# A helical minibinder on an arginine-rich surface

The surface this binder covers is a patch of helices and loops crowded with arginines. Each arginine offers a partner three things: a positive charge, hydrogen-bond donors, and a flat end on a hydrocarbon stem against which other side chains can lie. The patch belongs to a C_GCAxxG_C_C family protein from the Cyanobacteriota/Melainabacteria group, and the binder meets it with two helices in a chain of 63 residues.

Target sequence: MHHQKAKNIFLGRDGEIRGNCAEAVLRAFKDTMGVEENLLALAKGHGGGRAPEGYCGAYYVAKLLIEKYCCLEKTQEFEQYFKELASSLKCNEIRQARKLSCVGCVEKAAEFIATARTNKMRAQLPNLS

Starting binder: QSPMERLNQTEDREWPRMQQRLAQLRQEAAENPSPEARAAVEAQMEAMDEFDALFASRWEELQ

Predicted structure:
């Protein structure tokens, strides 16, 4: 659900106003996580490897969402997850590796955020498994 | 040459040029700040975002 919305925003499909990869991730969660306007404004400049240190914009804002609205301990897990799928955290390296497209990065980042929220709820209410 | 290979070649050629132009515009704006210099930086960032959307759309069609 969130990953489909993020993809539609990035591509400008299904009635969505187009946004860059960072904007797409944040806007996909705006209604469900109450994403602040300051964070949305920051994302406008962070597409195409313009996030700090050349990070992928989708990765960068997804990490911020996880830190602020989900579960801080999931940030290292997210980093490993994203590296495995995209080969790198840096935009230019991801593009050169061609293992995952920019829209793929947007989708996978959104999928992880949604899953991380579900897994945090399970961990806070520990049952068998 | 396949459509995917042509798409990748376009990105390899054009993306570094767009990054170089952005870096040049940012340096000019830092050295001589003005509304015109700032607008040029913003226009280039928008052009790069539009390129990404177009590339992603074409990539999806070839999947």
């Amino acid at each position: 659900m969130h990953h489909q919305k993020a993809k539609n925003i990035f591509l400008g499909r299904d009635g969505e106003i187009r946004g860059n990869c960072a904007e797409a991730v944040l806007r996909a969660f705006k209604d469900t996580m109450g994403v602040e306007e300051n964070l949305l404004a920051l994302a406008k400049g962070h597409g195409g490897g313009r996030a700090p240190e050349g990070y992928c914009g989708a990765y960068y804002v997804a990490k911020l969402l996880i830190e602020k609205y989900c579960c801080l301990e999931k940030t290292q897990e997210f980093e490993q997850y994203f590296k495995e799928l995209a080969s790198s955290l840096k935009c230019n390296e991801i593009r050169q590796a061609r293992k995952l497209s920019c829209v793929g990065c947007v989708e996978k980042a959104a999928e992880f955020i949604a899953t991380a929220r579900t897994n945090k709820m399970r961990a806070q209410l520990p049952n068998l498994s | 040459q396949s459509p995917m290979e042509r798409l990748n070649q376009t990105e390899d050629r054009e993306w570094p040029r767009m990054q170089q132009r952005l870096a040049q515009l940012r340096q000019e704006a830092a050295e001589n700040p003005s509304p015109e210099a700032r607008a040029a930086v913003e226009a280039q960032m928008e052009a790069m975002d539009e390129f990404d959307a177009l590339f992603a759309s074409r990539w999806e069609e070839l999947q």

All structures and outcomes here are computed rather than measured, so effects on binding are best read as plausible estimates. Each variant is made from, and compared with, the best design so far, called the incumbent.

## The binder's W15, S57 and Q24

The substitution W15->F shrinks a binder tryptophan that rests against target G48 and R95. The variant comes out far behind the starting design in the prediction, with no reliable placement on the target. Phenylalanine is still aromatic, so the size or shape of the indole ring probably matters.

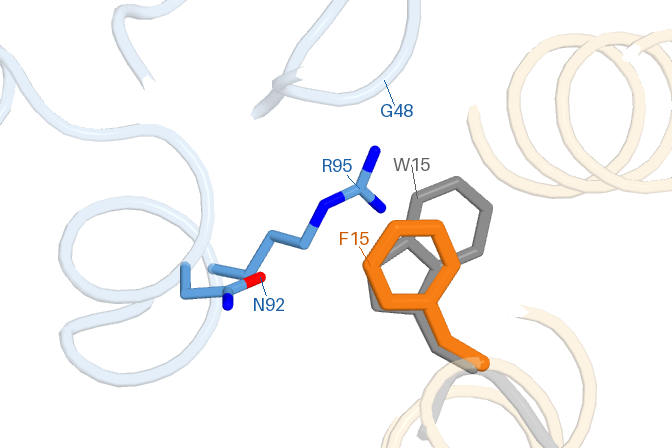
W15->F is laid onto the earlier design's pose, with the old side chain in gray, the new one in orange, and target G48, N92 and R95 in blue. Each close-up shows one of several predicted models, with close polar atoms joined by dashes; the discussion ignores those that don't recur across predictions.

On the second helix, S57->N replaces a serine that hydrogen-bonds to target R13. The prediction puts this variant far behind, and its position on the target becomes uncertain. Asparagine can also form hydrogen bonds, and no contact explains the loss.

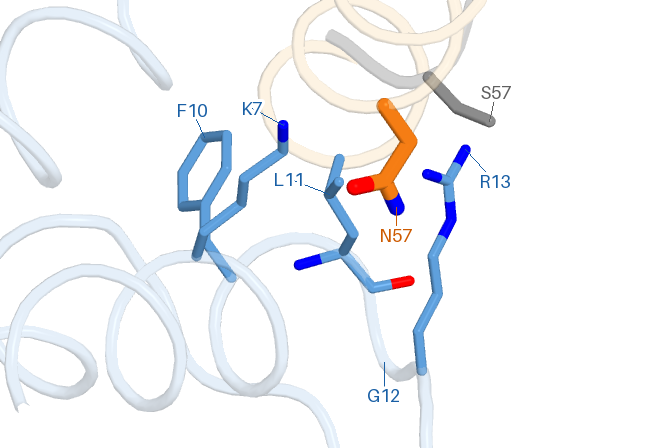
S57->N is overlaid on the earlier pose, beside target K7, F10, L11, G12 and R13.

Q24->R changes a first-helix glutamine that has no lasting contact with the target. The variant comes out about level and is not kept. The arginine finds no steady partner either, which probably explains the indifference, although binder E60 does slip away from target V103.

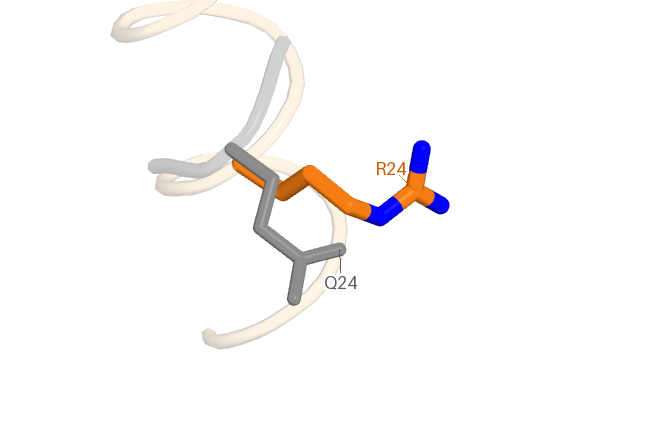
Q24->R is shown, with no target residue near enough to draw.

S57->E exchanges the serine bonded to target R13 for an acid. In the prediction it roughly ties with the starting design, which stays. Glutamate only grazes target L11 and R13, forming no salt bridge. The serine's hydrogen bond therefore seems dispensable, and neither its loss nor added bulk alone accounts for the asparagine result.

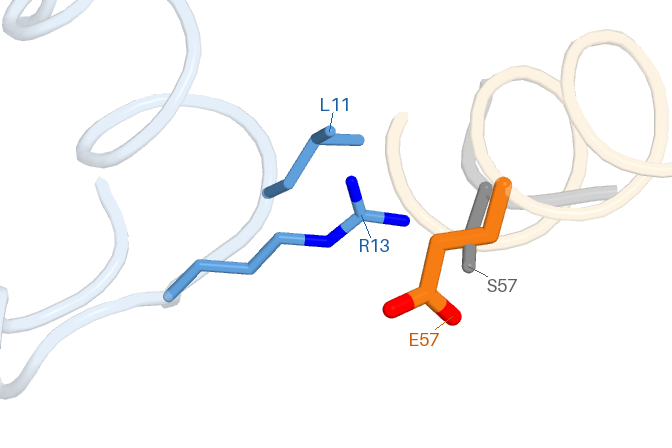
S57->E appears with target L11 and R13.

## The first helix and target R98

N8->F puts an aromatic ring in place of an asparagine that lies against target R98 and hydrogen-bonds to it. This variant comes out far ahead in the prediction and becomes the incumbent. F8 keeps the packing against R98, and binder W59 now joins it there, while binder E60 gains a salt bridge to target R13 and leaves target V103. Two aromatic side chains around one arginine may cover it better than a small amide can.

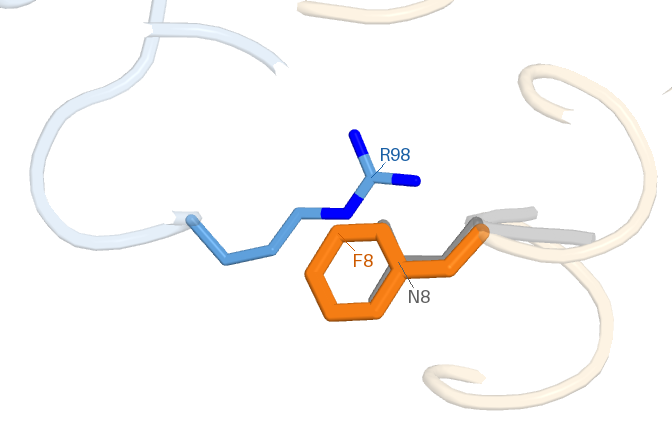
N8->F is shown next to target R98.

F8->D trades the ring resting on target R98 for a negative charge. The result falls far behind in the prediction. Aspartate both touches R98 and forms a salt bridge with it, but binder W59 loses its contact with that arginine. Aromatic packing appears to be worth more here than another ion pair, perhaps because water competes well for exposed charges.

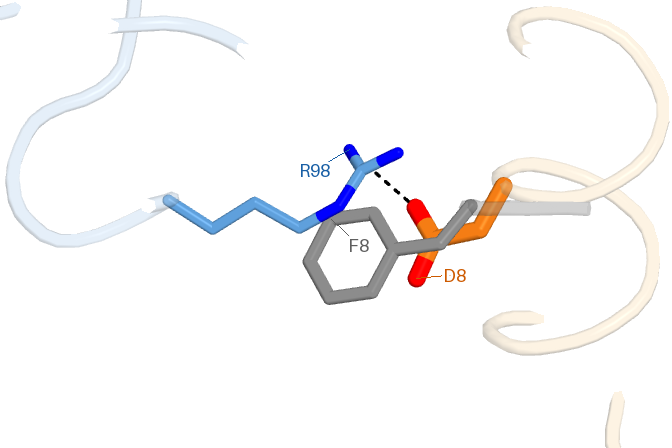
F8->D is shown next to target R98.

F8->N + W15->K + M45->E alters three binder residues that lean on target R98, R95 and R50, respectively. The combination comes out behind. N8 recovers its hydrogen bond, K15 reaches R95 but not target G48, and E45 touches target R50 without a salt bridge. Binder A56 and S57 also lose their contacts with target V103 and R13. Reduced nonpolar packing is a likely cause, though the blame cannot be divided among the substitutions.

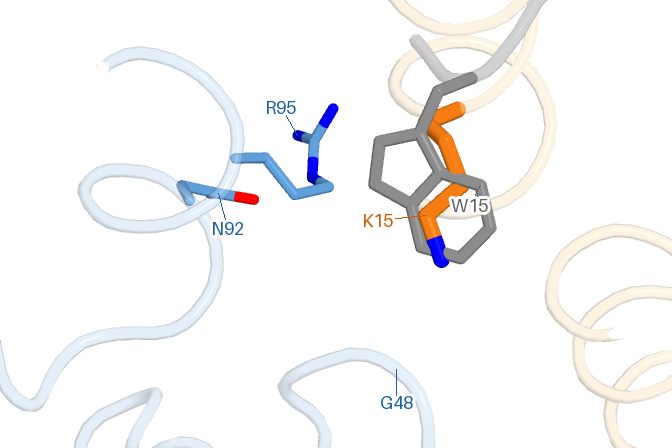
W15->K is drawn with target G48, N92 and R95.

## The second helix beside target V103 and R18

A56->S adds a hydroxyl to an alanine seated against target V103. The prediction leaves the variant about level, so alanine stays. Serine keeps the packing and hydrogen-bonds to the backbone of target C102 and V103, while binder D49 loses its bond to target N20 and its closeness to the like-charged target E23. The new bonds may only repay the cost of taking the hydroxyl out of water.

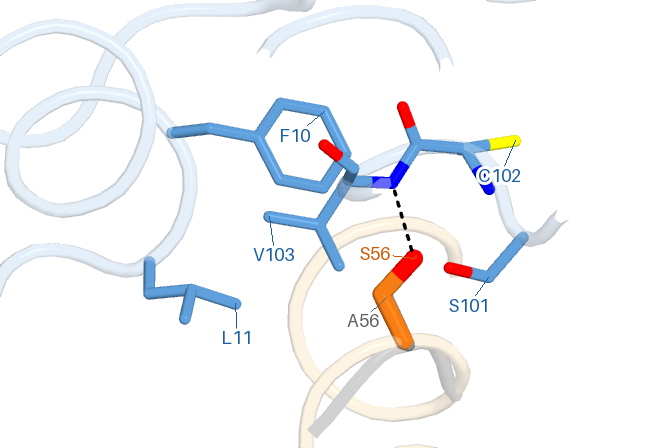
A56->S is shown among target F10, L11, S101, C102 and V103.

E50->R reverses the charge of a binder glutamate that, in the incumbent, lies along target R18 and forms a salt bridge with it. The variant comes out ahead in the prediction and is carried forward. Binder R50 still lies along R18 despite their like charges, and binder D49 is no longer close to target E23. Arginines can stack their flat ends, and easing the repulsion between the acids may help, but the contacts do not settle the cause.

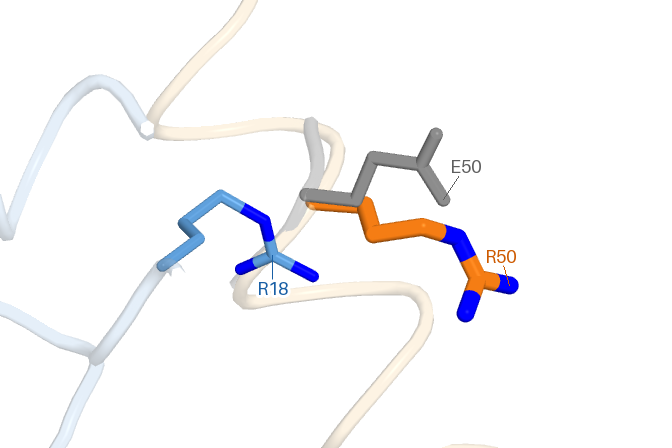
The binder's E50->R appears with target R18.

A56->S is now made in the incumbent carrying F8 and R50, where the alanine still touches target V103. Again the two designs come out about even, and the substitution is left out. The same backbone hydrogen bonds form, this time with nothing lost elsewhere, which suggests that they bring little net gain by themselves.

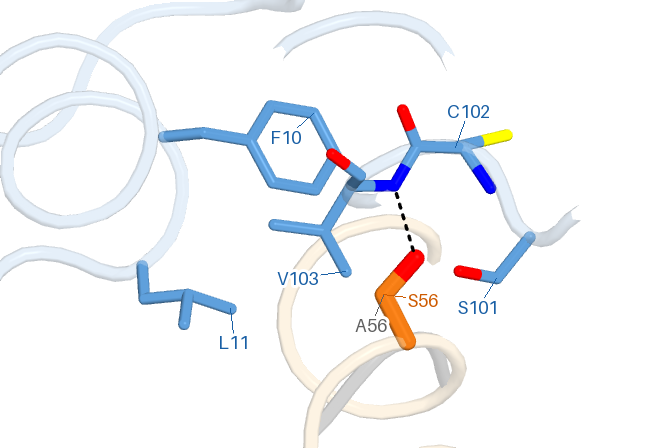
A56->S is drawn with target F10, L11, S101, C102 and V103.

## Contacts with target N20, R95 and R98

F8->H + D49->H + D52->N changes both helices. Binder F8 lies against target R98 and shares a backbone hydrogen bond with it. Binder D49 hydrogen-bonds to target N20 and pairs with target R50, while binder D52 pairs with target R95. The variant comes out far behind in the prediction, without a dependable bound arrangement. Removing two acids that face arginines is a plausible cause, though the change at position 8 may contribute.

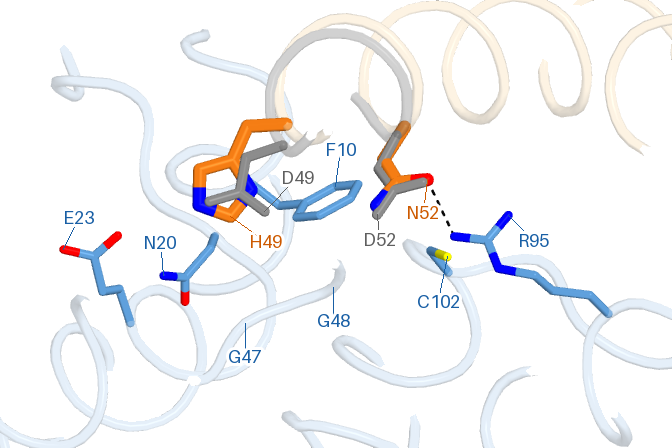
D49->H + D52->N is shown with nearby target residues, including N20, E23 and R95.

F8->K + S57->Q + W59->N replaces the ring on target R98, the serine bonded to target R13, and the tryptophan spanning target R98 and S101. The prediction places it far behind and cannot settle how it sits. Losing both aromatic partners of R98 while bringing a positive charge near it could explain this, but no substitution is isolated.

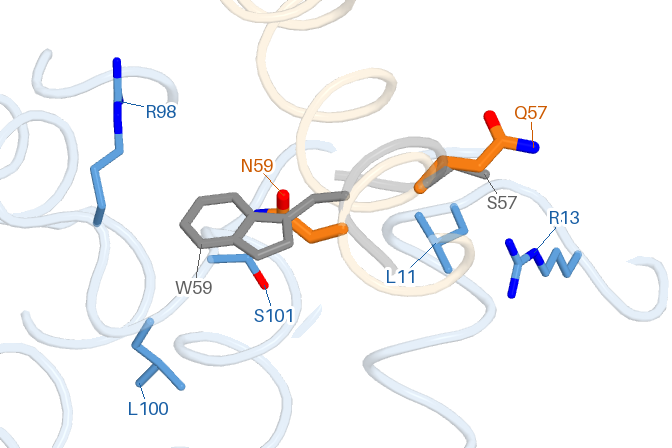
W59->N + S57->Q is laid onto the earlier pose, with target L11, R13, R98, L100 and S101.

D49->E + R50->D + D52->Y lengthens the acid that meets target N20 and R50, reverses the binder charge beside target R18, and removes the acid paired with target R95. This variant too comes out far behind, with no trustworthy placement. Earlier incumbents tolerate an acid at binder position 50, so suspicion falls more on positions 49 and 52.

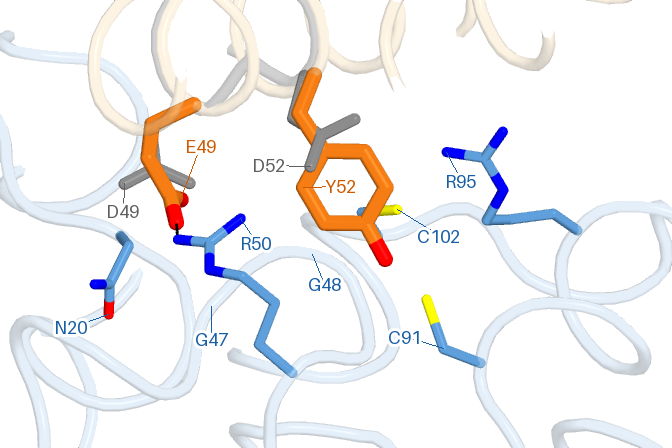
D49->E + D52->Y appears with nearby target residues, including N20, R50 and R95.

D49->L, made alone, gives a nonpolar side chain of similar shape to the position that bonds with target N20 and R50. It lands far behind in the prediction, and no well-defined complex emerges. Leucine can make neither the side-chain hydrogen bond nor the salt bridge, suggesting that this aspartate is a polar anchor.

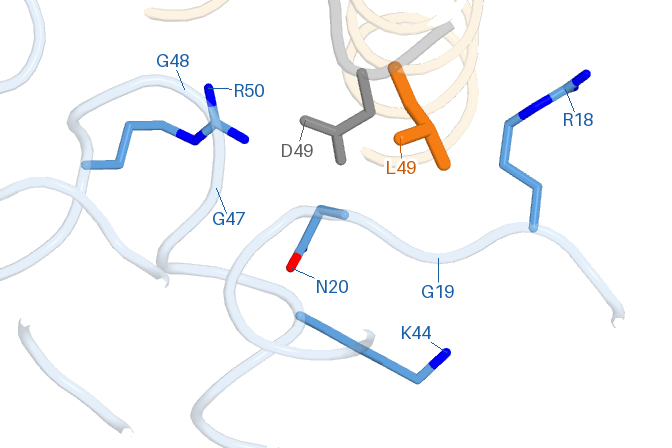
D49->L is shown with target R18, G19, N20, K44, G47, G48 and R50.

## The binder's loop and its flanking helices

P33->G replaces a loop proline that makes no persistent contact with the target. The variant comes out about level, and proline stays. Glycine is equally uninvolved, so any added flexibility seems to matter little to the modelled interface.

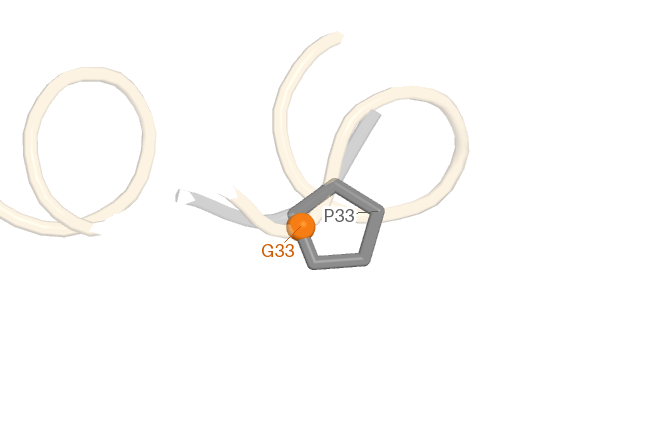
P33->G is shown, with no target residue close enough to include.

L22->M + F55->L + A56->S changes a leucine that only brushes target R50, a phenylalanine with no steady target partner, and the alanine on target V103. Together they come out ahead in the prediction, and all three are kept. M22 settles against target R50, L55 lightly touches target R95, and S56 contacts target F10 and V103 while bonding to the backbone of target C102 and V103. Since A56->S alone makes little difference, the gain probably needs at least one of the other substitutions. Methionine's longer reach is one candidate.

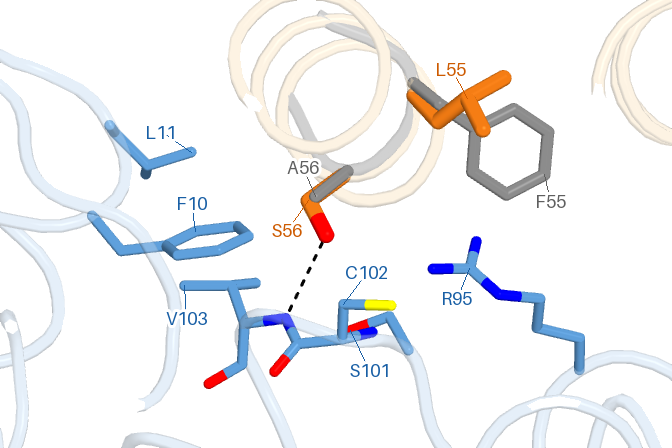
A56->S + F55->L is drawn with target F10, L11, R95, S101, C102 and V103.

## The interface as a whole

The best design overall carries N8->F + L22->M + E50->R + F55->L + A56->S. It comes out far ahead of the start in the prediction, with a confidently modelled interface.

Final binder: QSPMERLFQTEDREWPRMQQRMAQLRQEAAENPSPEARAAVEAQMEAMDRFDALLSSRWEELQ

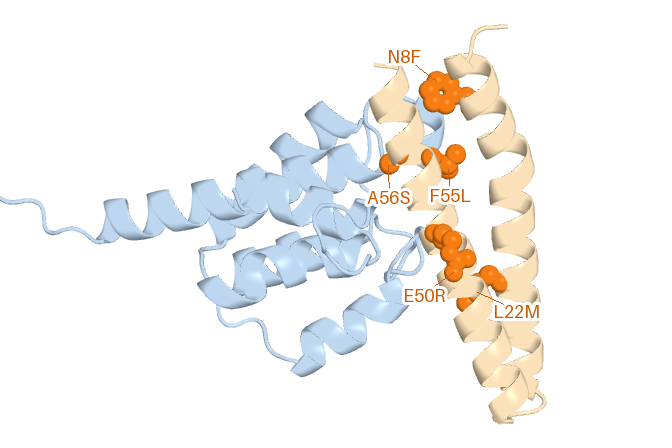
The final complex shows the target in pale blue and the binder in pale orange, with side chains that differ from the start as orange spheres.

The predictions favor a binder that meets this target's arginines with broad side chains as well as acids. The clearest preferences are phenylalanine at binder position 8, against target R98 and accompanied by binder W59; tryptophan at 15, across target G48 and R95; and aspartate at 49, engaging target N20 and R50. Binder E11, D12, E46, D52 and E60 supply further salt bridges, though none is tested alone. Arginine is favored over glutamate at binder position 50, and binder M22, L55 and S56 are favored as a group.

The same predictions argue against phenylalanine at 15, leucine at 49, aspartate at 8 and asparagine at 57, while the substitutions tried at 24 and 33 matter little. They also caution against choosing by charge alone: at binder positions 8 and 50, a side chain that lies along a target arginine comes out ahead of an acid that forms a salt bridge with it.